# Antibody Fv design against a DUF4864 domain-containing protein

The target is a DUF4864 domain-containing protein from Alphaproteobacteria.

Target sequence: MRYVIALLLAISLAPAGLRAQGSEIPDVIRDQISAFQADDFTAAFDHASPTIKRLFGTPERFGQMVQSGYPMVYRPADVQMLDLREMGAARIQRVMIRDAEGRLHFLDYQMIPSDAGWQIDGVQIVRDGQVGA

Starting Fv, numbered sequentially along each chain: VH: QVKLQQSGAEFVKAGASVKLSCKTSGYTLPSSFMHWVKQSPGQGLEWIGEIDIENGETNYNQKFKGKATLTVDKSSSTAYMHLNSLTSEDSAVYYCTSITLYSDSWGQGTTVTVSS VL: DIELTQSPLSLPVSLGDQASISCTSSQSLLVFEIIQALHWYLQKPGQSPKLLIYTASKRASGVPDRFSGSGSGTDFTLKISRVEAADLGIYFCSQLLRDPVTFGGGTKLEIK

Co-folded model of the target and the binder:
């Protein structure tokens, strides 16, 4: 399985207008993952979009979902930000996560803008045939 | 147990406005979001929108933008829906409800009857 | 908008019959890898809707086990193994995944 060096990244400099949007997308995602690692589900839930907050109602129910559906996000061994794609006003940030057993997982974070910065509106695990094919 | 208490029936003329209320009694809602749903004879259920009762932020079904305005008085734990420029098509039962992936709570409904 | 199509619109039954109601979504309702974001409600005459089945297959508190939900992605089914008089009313499916929240057109379960 080839991951052509996804080195591309990330040193993209935000223009001044984009910096007025608050934290950058990778920072929001890393902050949420750090909150999970600290079992701070309130902080993790604060990064979620209104849709996710409506669906789960409380940080505790949100945290339970992440533990069962996204164990690699709950306790990653390594996290790398890959390509960022535009989708209207939303952005899709691809993230590679290595879990505690060394397995690689590729996730697409759907990010939406808000007055307080970027918010996480969804996370989809990318199927094998779609990664670096 | 959270119980949603809605205001009483409204009988109003076309062109008028009404303001409906939805008050919790007892414990704080498990979610800060309050939804409003319209049920017309023969049209089933339509979601009007939602309001976050902690910060007043709203999200509307595009169909109801300009018709409905959602507000909240956080100190009394009461959500409101204002309906303007009423027509006979606005005659319906209106529910407030708290819905998550895991649970629901519905008010008893408020019937609005608009006469021509 | 996610469109939910229910079938049948009217379902006449005799007490004790099995009943089956279909809900088809215009988009997949699978989210967070493991959750089918579809609810079933029952609205009895003169009452508010009440949650019957959440996330496609879980019974809400107090719902008898003769009610069962199944399905995934876009196709969902509600079954009643033995219809009782208390089960009569209108059944709605609903999705909470995308704005606007939408409901199926309803299925009226009634005595034939």
């Amino acid at each position: 399985m080839r991951y052509v060096i996804a080195l591309l990244l990330a040193i993209s400099l935000a223009p001044a207008g984009l910096r007025a949007q608050g934290s950058e997308i990778p920072d929001v995602i890393r902050d949420q993952i750090s909150a999970f690692q600290a079992d701070d589900f309130t902080a993790a839930f604060d990064h979620a979009s209104p849709t996710i907050k409506r669906l789960f109602g409380t940080p505790e129910r949100f945290g339970q979902m992440v533990q069962s559906g996204y164990p690699m996000v709950y306790r990653p061994a390594d996290v790398q930000m890959l390509d960022l794609r535009e989708m209207g006003a939303a952005r899709i940030q691809r993230v590679m996560i290595r879990d505690a057993e060394g397995r690689l997982h590729f996730l697409d974070y759907q990010m939406i803008p808000s007055d307080a910065g970027w918010q996480i509106d969804g996370v989809q695990i990318v199927r094998d045939g779609q990664v670096g094919a | 147990q959270v119980k949603l208490q809605q205001s009483g029936a409204e009988f109003v003329k076309a062109g008028a406005s009404v303001k409906l209320s939805c008050k919790t009694s007892g414990y704080t809602l498990p979610s800060s979001f309050m939804h409003w749903v319209k049920q017309s004879p023969g049209q089933g259920l339509e979601w009007i929108g939602e309001i976050d009762i902690e910060n007043g932020e709203t999200n509307y079904n595009q169909k109801f933008k300009g018709k409905a305005t959602l507000t909240v008085d956080k100190s009394s734990s009461t959500a409101y829906m204002h309906l303007n420029s009423l027509t006979s098509e606005d005659s319906a039962v209106y529910y407030c409800t708290s819905i998550t992936l895991y649970s629901d709570s519905w008010g008893q409904g408020t019937t609005v009857t608009v006469s021509s | 908008d996610i469109e939910l199509t229910q079938s049948p619109l009217s379902l006449p039954v005799s007490l004790g019959d099995q009943a089956s109601i279909s809900c088809t979504s215009s988009q997949s309702l699978l989210v967070f890898e493991i959750i089918q974001a579809l609810h079933w409600y029952l609205q009895k005459p003169g009452q508010s809707p009440k949650l019957l089945i959440y996330t496609a297959s879980k019974r809400a508190s107090g719902v008898p086990d003769r009610f069962s939900g199944s399905g995934s992605g876009t196709d969902f089914t509600l079954k009643i193994s033995r219809v009782e008089a208390a089960d009569l009313g209108i059944y709605f499916c609903s999705q909470l995944l995308r704005d606007p929240v939408t409901f199926g057109g309803g299925t009226k379960l009634e005595i034939k």

All structures and outcomes here are computed predictions, and none has been tested by experiment.

## Heavy CDR3 and its surroundings

The first mutant, heavy L101V, appears to lower predicted affinity relative to the starting design, which remains the current lead. Heavy Leu101 rests against target Leu55 and Phe56, with a backbone hydrogen bond to Leu55. Valine keeps these contacts, while light CDR1 gains some and loses others. The shorter, branched side chain may fill the hydrophobic site less well.

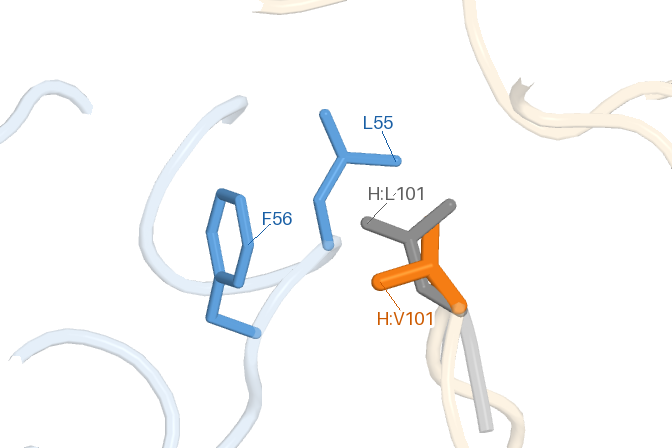
Heavy L101V beside target Leu55 and Phe56, with the old side chain in gray, the new one in orange and target residues in blue. In every panel, a dashed line is a polar contact in that particular model; the text follows the consensus of the predictions, so the two can differ.

Set against the current lead, heavy L101K is predicted to be a much weaker binder. The model finds no reliable placement for this mutant. A likely reason is that lysine brings a charge to target Leu55 and Phe56, which offer nothing to compensate for burying it.

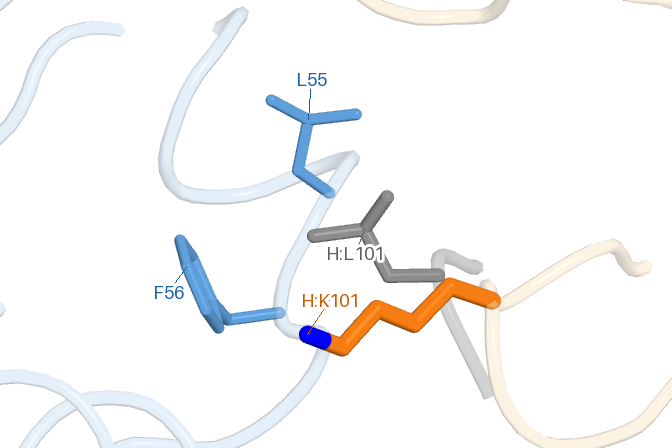
Heavy L101K, laid onto the earlier design's pose, with target Leu55 and Phe56.

For heavy P30R/Y102F with light L96F, the computed outcome is a loss of binding. Heavy Pro30 only grazes target Gly57 and Thr58, whereas arginine there approaches target Arg61 and may be repelled. Heavy Phe102 keeps the tyrosine's contacts with target Phe56 and Arg61. Light Phe96 makes fuller contact with target Leu55 and a backbone hydrogen bond to Arg54, but light CDR1 loses contacts around target Ser68 to Tyr70. No single mutation can be blamed.

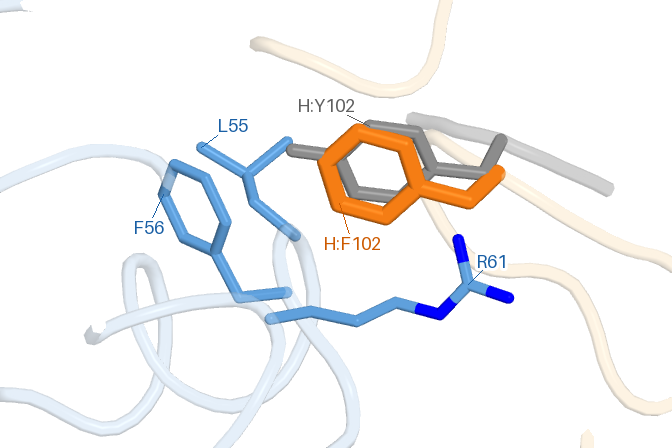
Heavy Y102F with target Leu55, Phe56 and Arg61.

It would seem that heavy S103K leaves predicted affinity about where it was, and it is not kept. Neither serine nor lysine touches the target consistently, which probably explains why a charge is tolerated here.

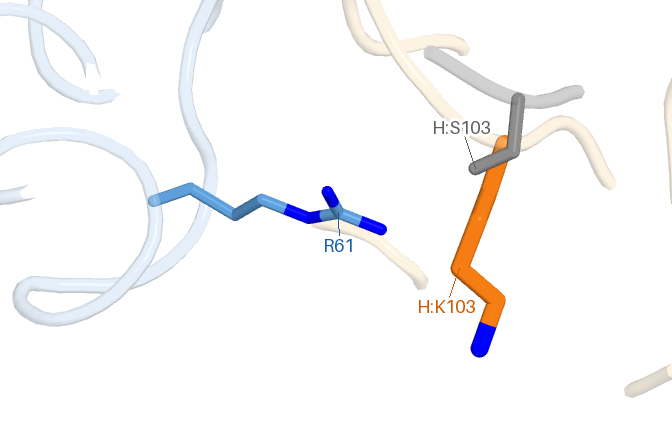
Heavy S103K with target Arg61.

The heavy Y102D mutant is expected to bind far more weakly than the current lead. Heavy Tyr102 lays its ring against target Phe56 and Arg61, and with aspartate the complex can no longer be modelled with confidence. Although an acid could in principle pair with that arginine, the broad aromatic surface seems to matter more.

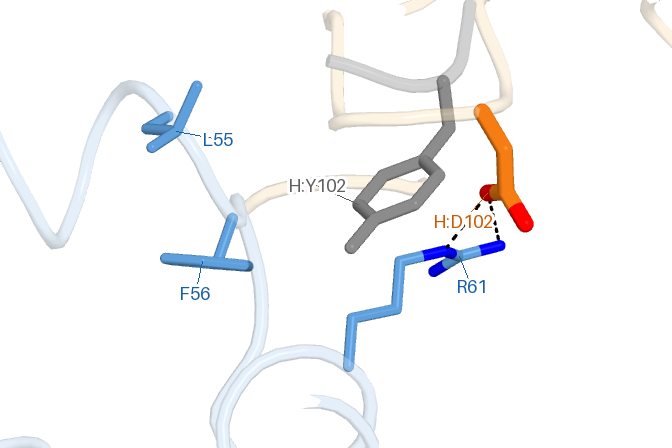
Heavy Y102D with target Leu55, Phe56 and Arg61.

## Light CDR1 and heavy CDR3

Combining heavy T100N/L101V with light E33S results in a predicted drop in binding. Heavy Asn100 turns threonine's glancing contacts into packing and a hydrogen bond with target Phe56, but heavy Val101 loses touch with that residue. Light Glu33 lies against target Tyr70 and Ile125. Serine gives up that packing, keeps the hydrogen bond to the Ile125 backbone and adds bonds to target Gln124. L101V is unfavorable alone and may account for the drop, leaving the other mutations hard to judge.

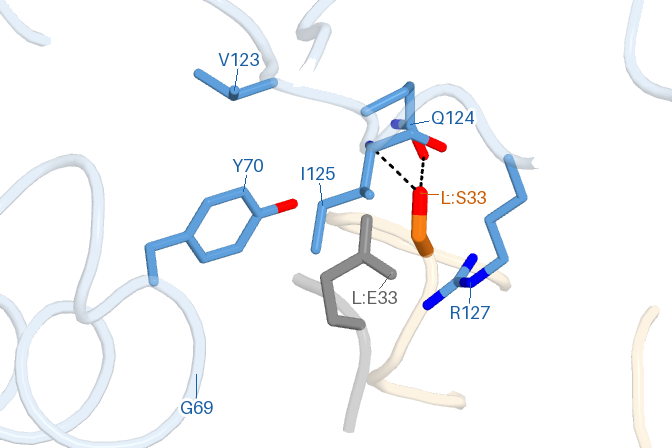
Light E33S with target residues including Tyr70, Gln124 and Ile125.

Light E33G appears to raise predicted affinity, and this mutant becomes the current lead. Glycine gives up the glutamate's contacts with target Tyr70 and Ile125, and light Ile34 leaves target Ser68 and Gly69. In exchange, light Val31 reaches target Leu55, while light Phe32 meets target Gly122 and forms a backbone hydrogen bond to Tyr70. Removing the acid or freeing the backbone may help the loop settle. However, the same neighboring gains occur in the preceding mutant, so they are not a full explanation.

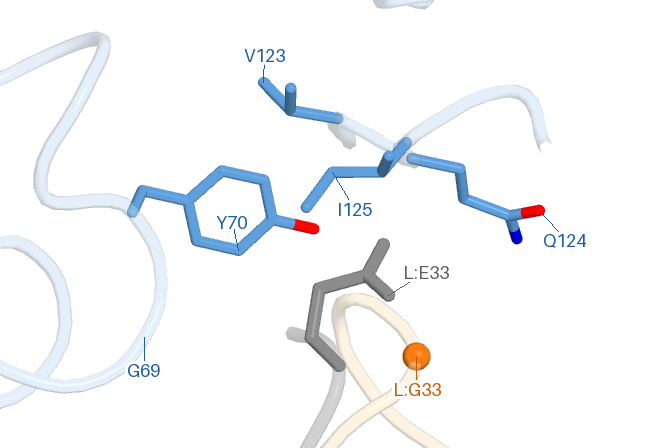
Light E33G with target residues including Gly69, Tyr70 and Ile125.

## Around target Arg54 and Leu55

Compared with the current lead, heavy E50Q/Y102V with light L96V is a far weaker binder in the prediction. No dependable bound arrangement emerges. The mutations remove the charge with which heavy Glu50 forms a salt bridge to target Arg54, take away the heavy Tyr102 ring and shorten a light side chain near target Leu55. Losing the ring is a plausible cause, given Y102D, but it is not isolated here.

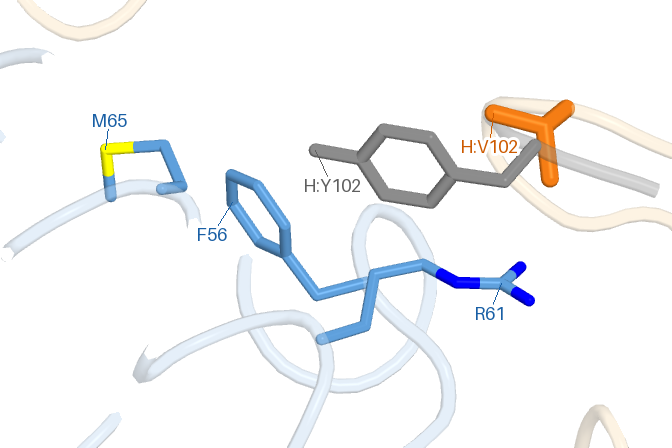
Heavy Y102V with target Phe56, Arg61 and Met65.

Heavy G56D with light A56V/L96I brings a computed improvement in binding, and all three mutations enter the current lead. Position 56 has no lasting target contact in either binder chain, before or after. Light Ile96 sits against target Leu55, which leucine only brushes. Light CDR1 also gains, with Val31 reaching target Phe56, Phe32 reaching target Phe62 and Ile34 returning to target Gly69. A closer hydrophobic fit is a reasonable inference, though the credit belongs to the set.

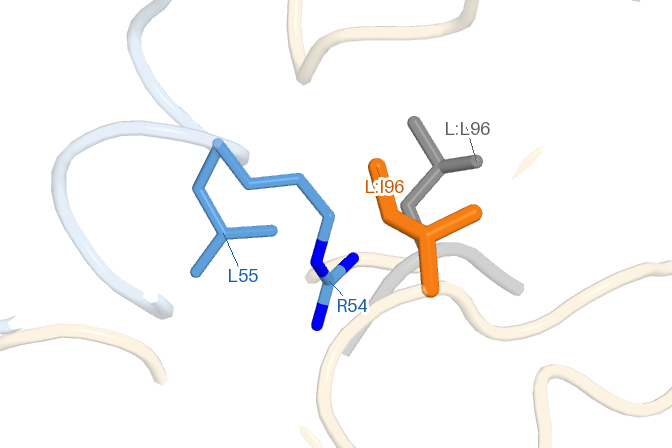
Light L96I with target Arg54 and Leu55.

It would seem that heavy L101M with light I34L/I96D leaves predicted affinity far lower. The model cannot dock this mutant convincingly. All three positions hold aliphatic contacts in the current lead: heavy Leu101 with target Leu55 and Phe56, light Ile34 with target Met65, Gly69 and Tyr70, and light Ile96 with target Leu55. Aspartate against that leucine is chemically suspect, but the other changes may contribute.

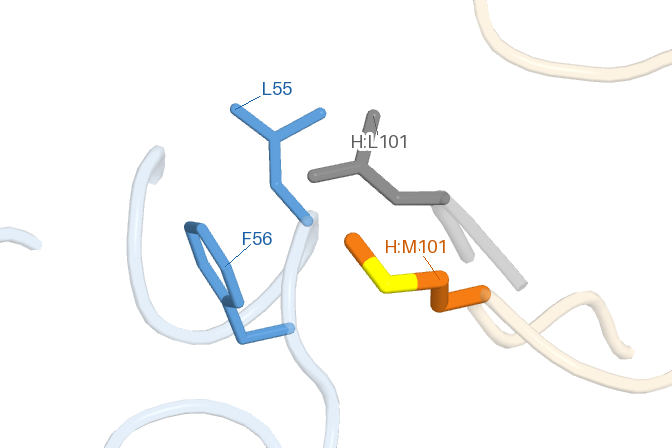
Heavy L101M, laid onto the earlier design's pose, with target Leu55 and Phe56.

The heavy E50R mutant is predicted to bind more strongly than the current lead, and replaces it. This CDR2 mutation trades the salt bridge to target Arg54 for a nearby like charge, while still lying against that residue. Light Ile34 also loses target Gly69. The contacts do not explain the gain, but the salt bridge is evidently dispensable in the model.

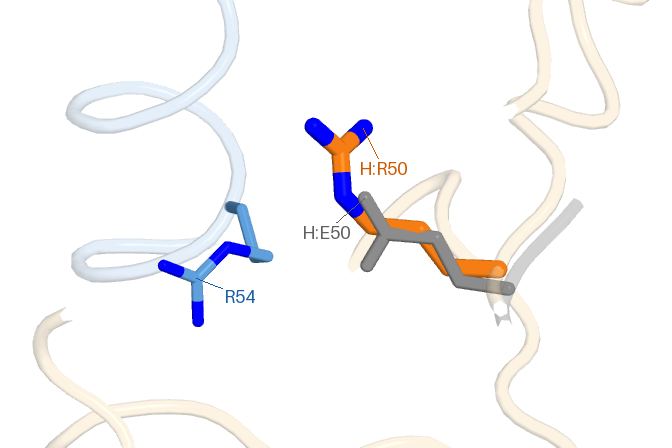
Heavy E50R with target Arg54.

Heavy R50Q yields essentially no change in computed binding, so the current lead keeps arginine. Glutamine makes only marginal contact with target Arg54 and carries no charge. The benefit at this position may therefore come from removing glutamate rather than from adding arginine. It also makes E50Q an unlikely sole cause of the earlier loss with heavy Y102V and light L96V.

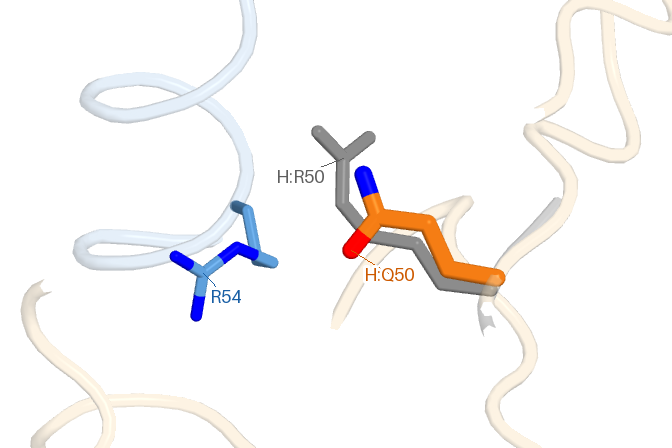
Heavy R50Q with target Arg54.

## Facing target Leu55 and Phe56

Light V31E appears to leave predicted affinity much lower. Valine nestles against target Leu55 and Phe56, whereas glutamate leaves them and only skims target Gln124. The binder shifts: light Ile35 gains target Met65, but light Phe32 loses target Phe56 and Phe62, and heavy Phe33 loses target Lys53. This suggests that the hydrophobic patch rejects the charge.

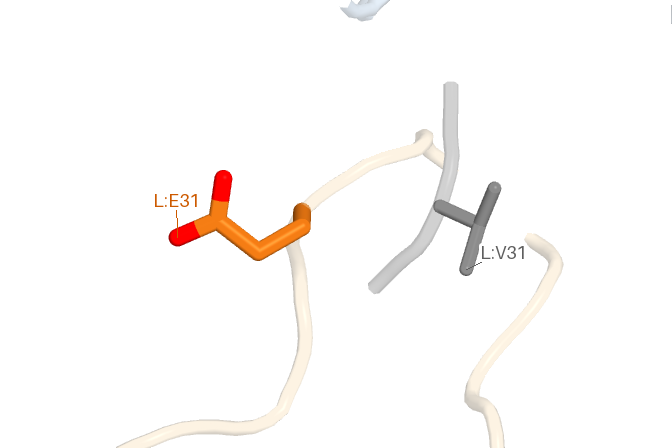
Light V31E, with the earlier binder laid onto the new pose and no target residue near enough to be drawn.

Against the current lead, heavy L101F is modelled as a much weaker binder. Phenylalanine retains leucine's contacts with target Leu55 and Phe56, including the backbone hydrogen bond, but light Val31 loses target Phe56. The larger ring may crowd the shared site, although so small a contact change hardly explains so large a loss.

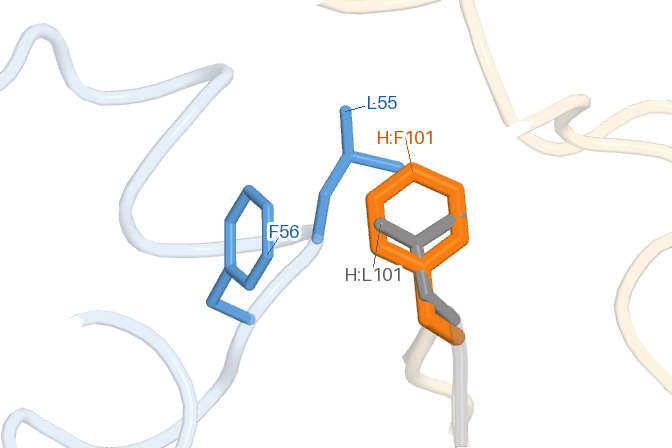
Heavy L101F with target Leu55 and Phe56.

## The resulting interface

The best design overall carries heavy E50R/G56D and light E33G/A56V/L96I. It is predicted to bind far better than the starting design, with a confidently modelled interface.

Final sequence: VH: QVKLQQSGAEFVKAGASVKLSCKTSGYTLPSSFMHWVKQSPGQGLEWIGRIDIENDETNYNQKFKGKATLTVDKSSSTAYMHLNSLTSEDSAVYYCTSITLYSDSWGQGTTVTVSS VL: DIELTQSPLSLPVSLGDQASISCTSSQSLLVFGIIQALHWYLQKPGQSPKLLIYTVSKRASGVPDRFSGSGSGTDFTLKISRVEAADLGIYFCSQILRDPVTFGGGTKLEIK

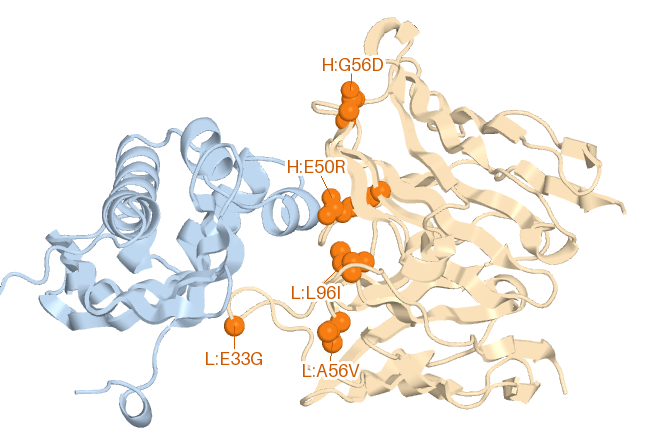
The whole final complex, with the target in pale blue, the binder in pale orange and side chains that differ from the start as orange spheres.

The predictions favor close hydrophobic packing around target Leu55 and Phe56. That means leucine at heavy 101, where both smaller and larger side chains fare worse, an aromatic ring at heavy 102 and a small nonpolar residue at light 31. Light Ile96 fits here too, though it is supported only in combination. Light Phe32, never varied, extends the interface to target Ile52, Phe62, Met65 and Tyr70, and glycine is preferred to glutamate next door at light 33.

Target Arg54 is held by heavy Phe33 and His35, backbone hydrogen bonds from light Ile96 and Leu97, and a salt bridge from light Asp99. Beside it, the predictions favor arginine or glutamine over glutamate at heavy 50. Above all, they argue against charges at heavy 101, heavy 102 and light 31, where the binder covers the target's hydrophobic patch.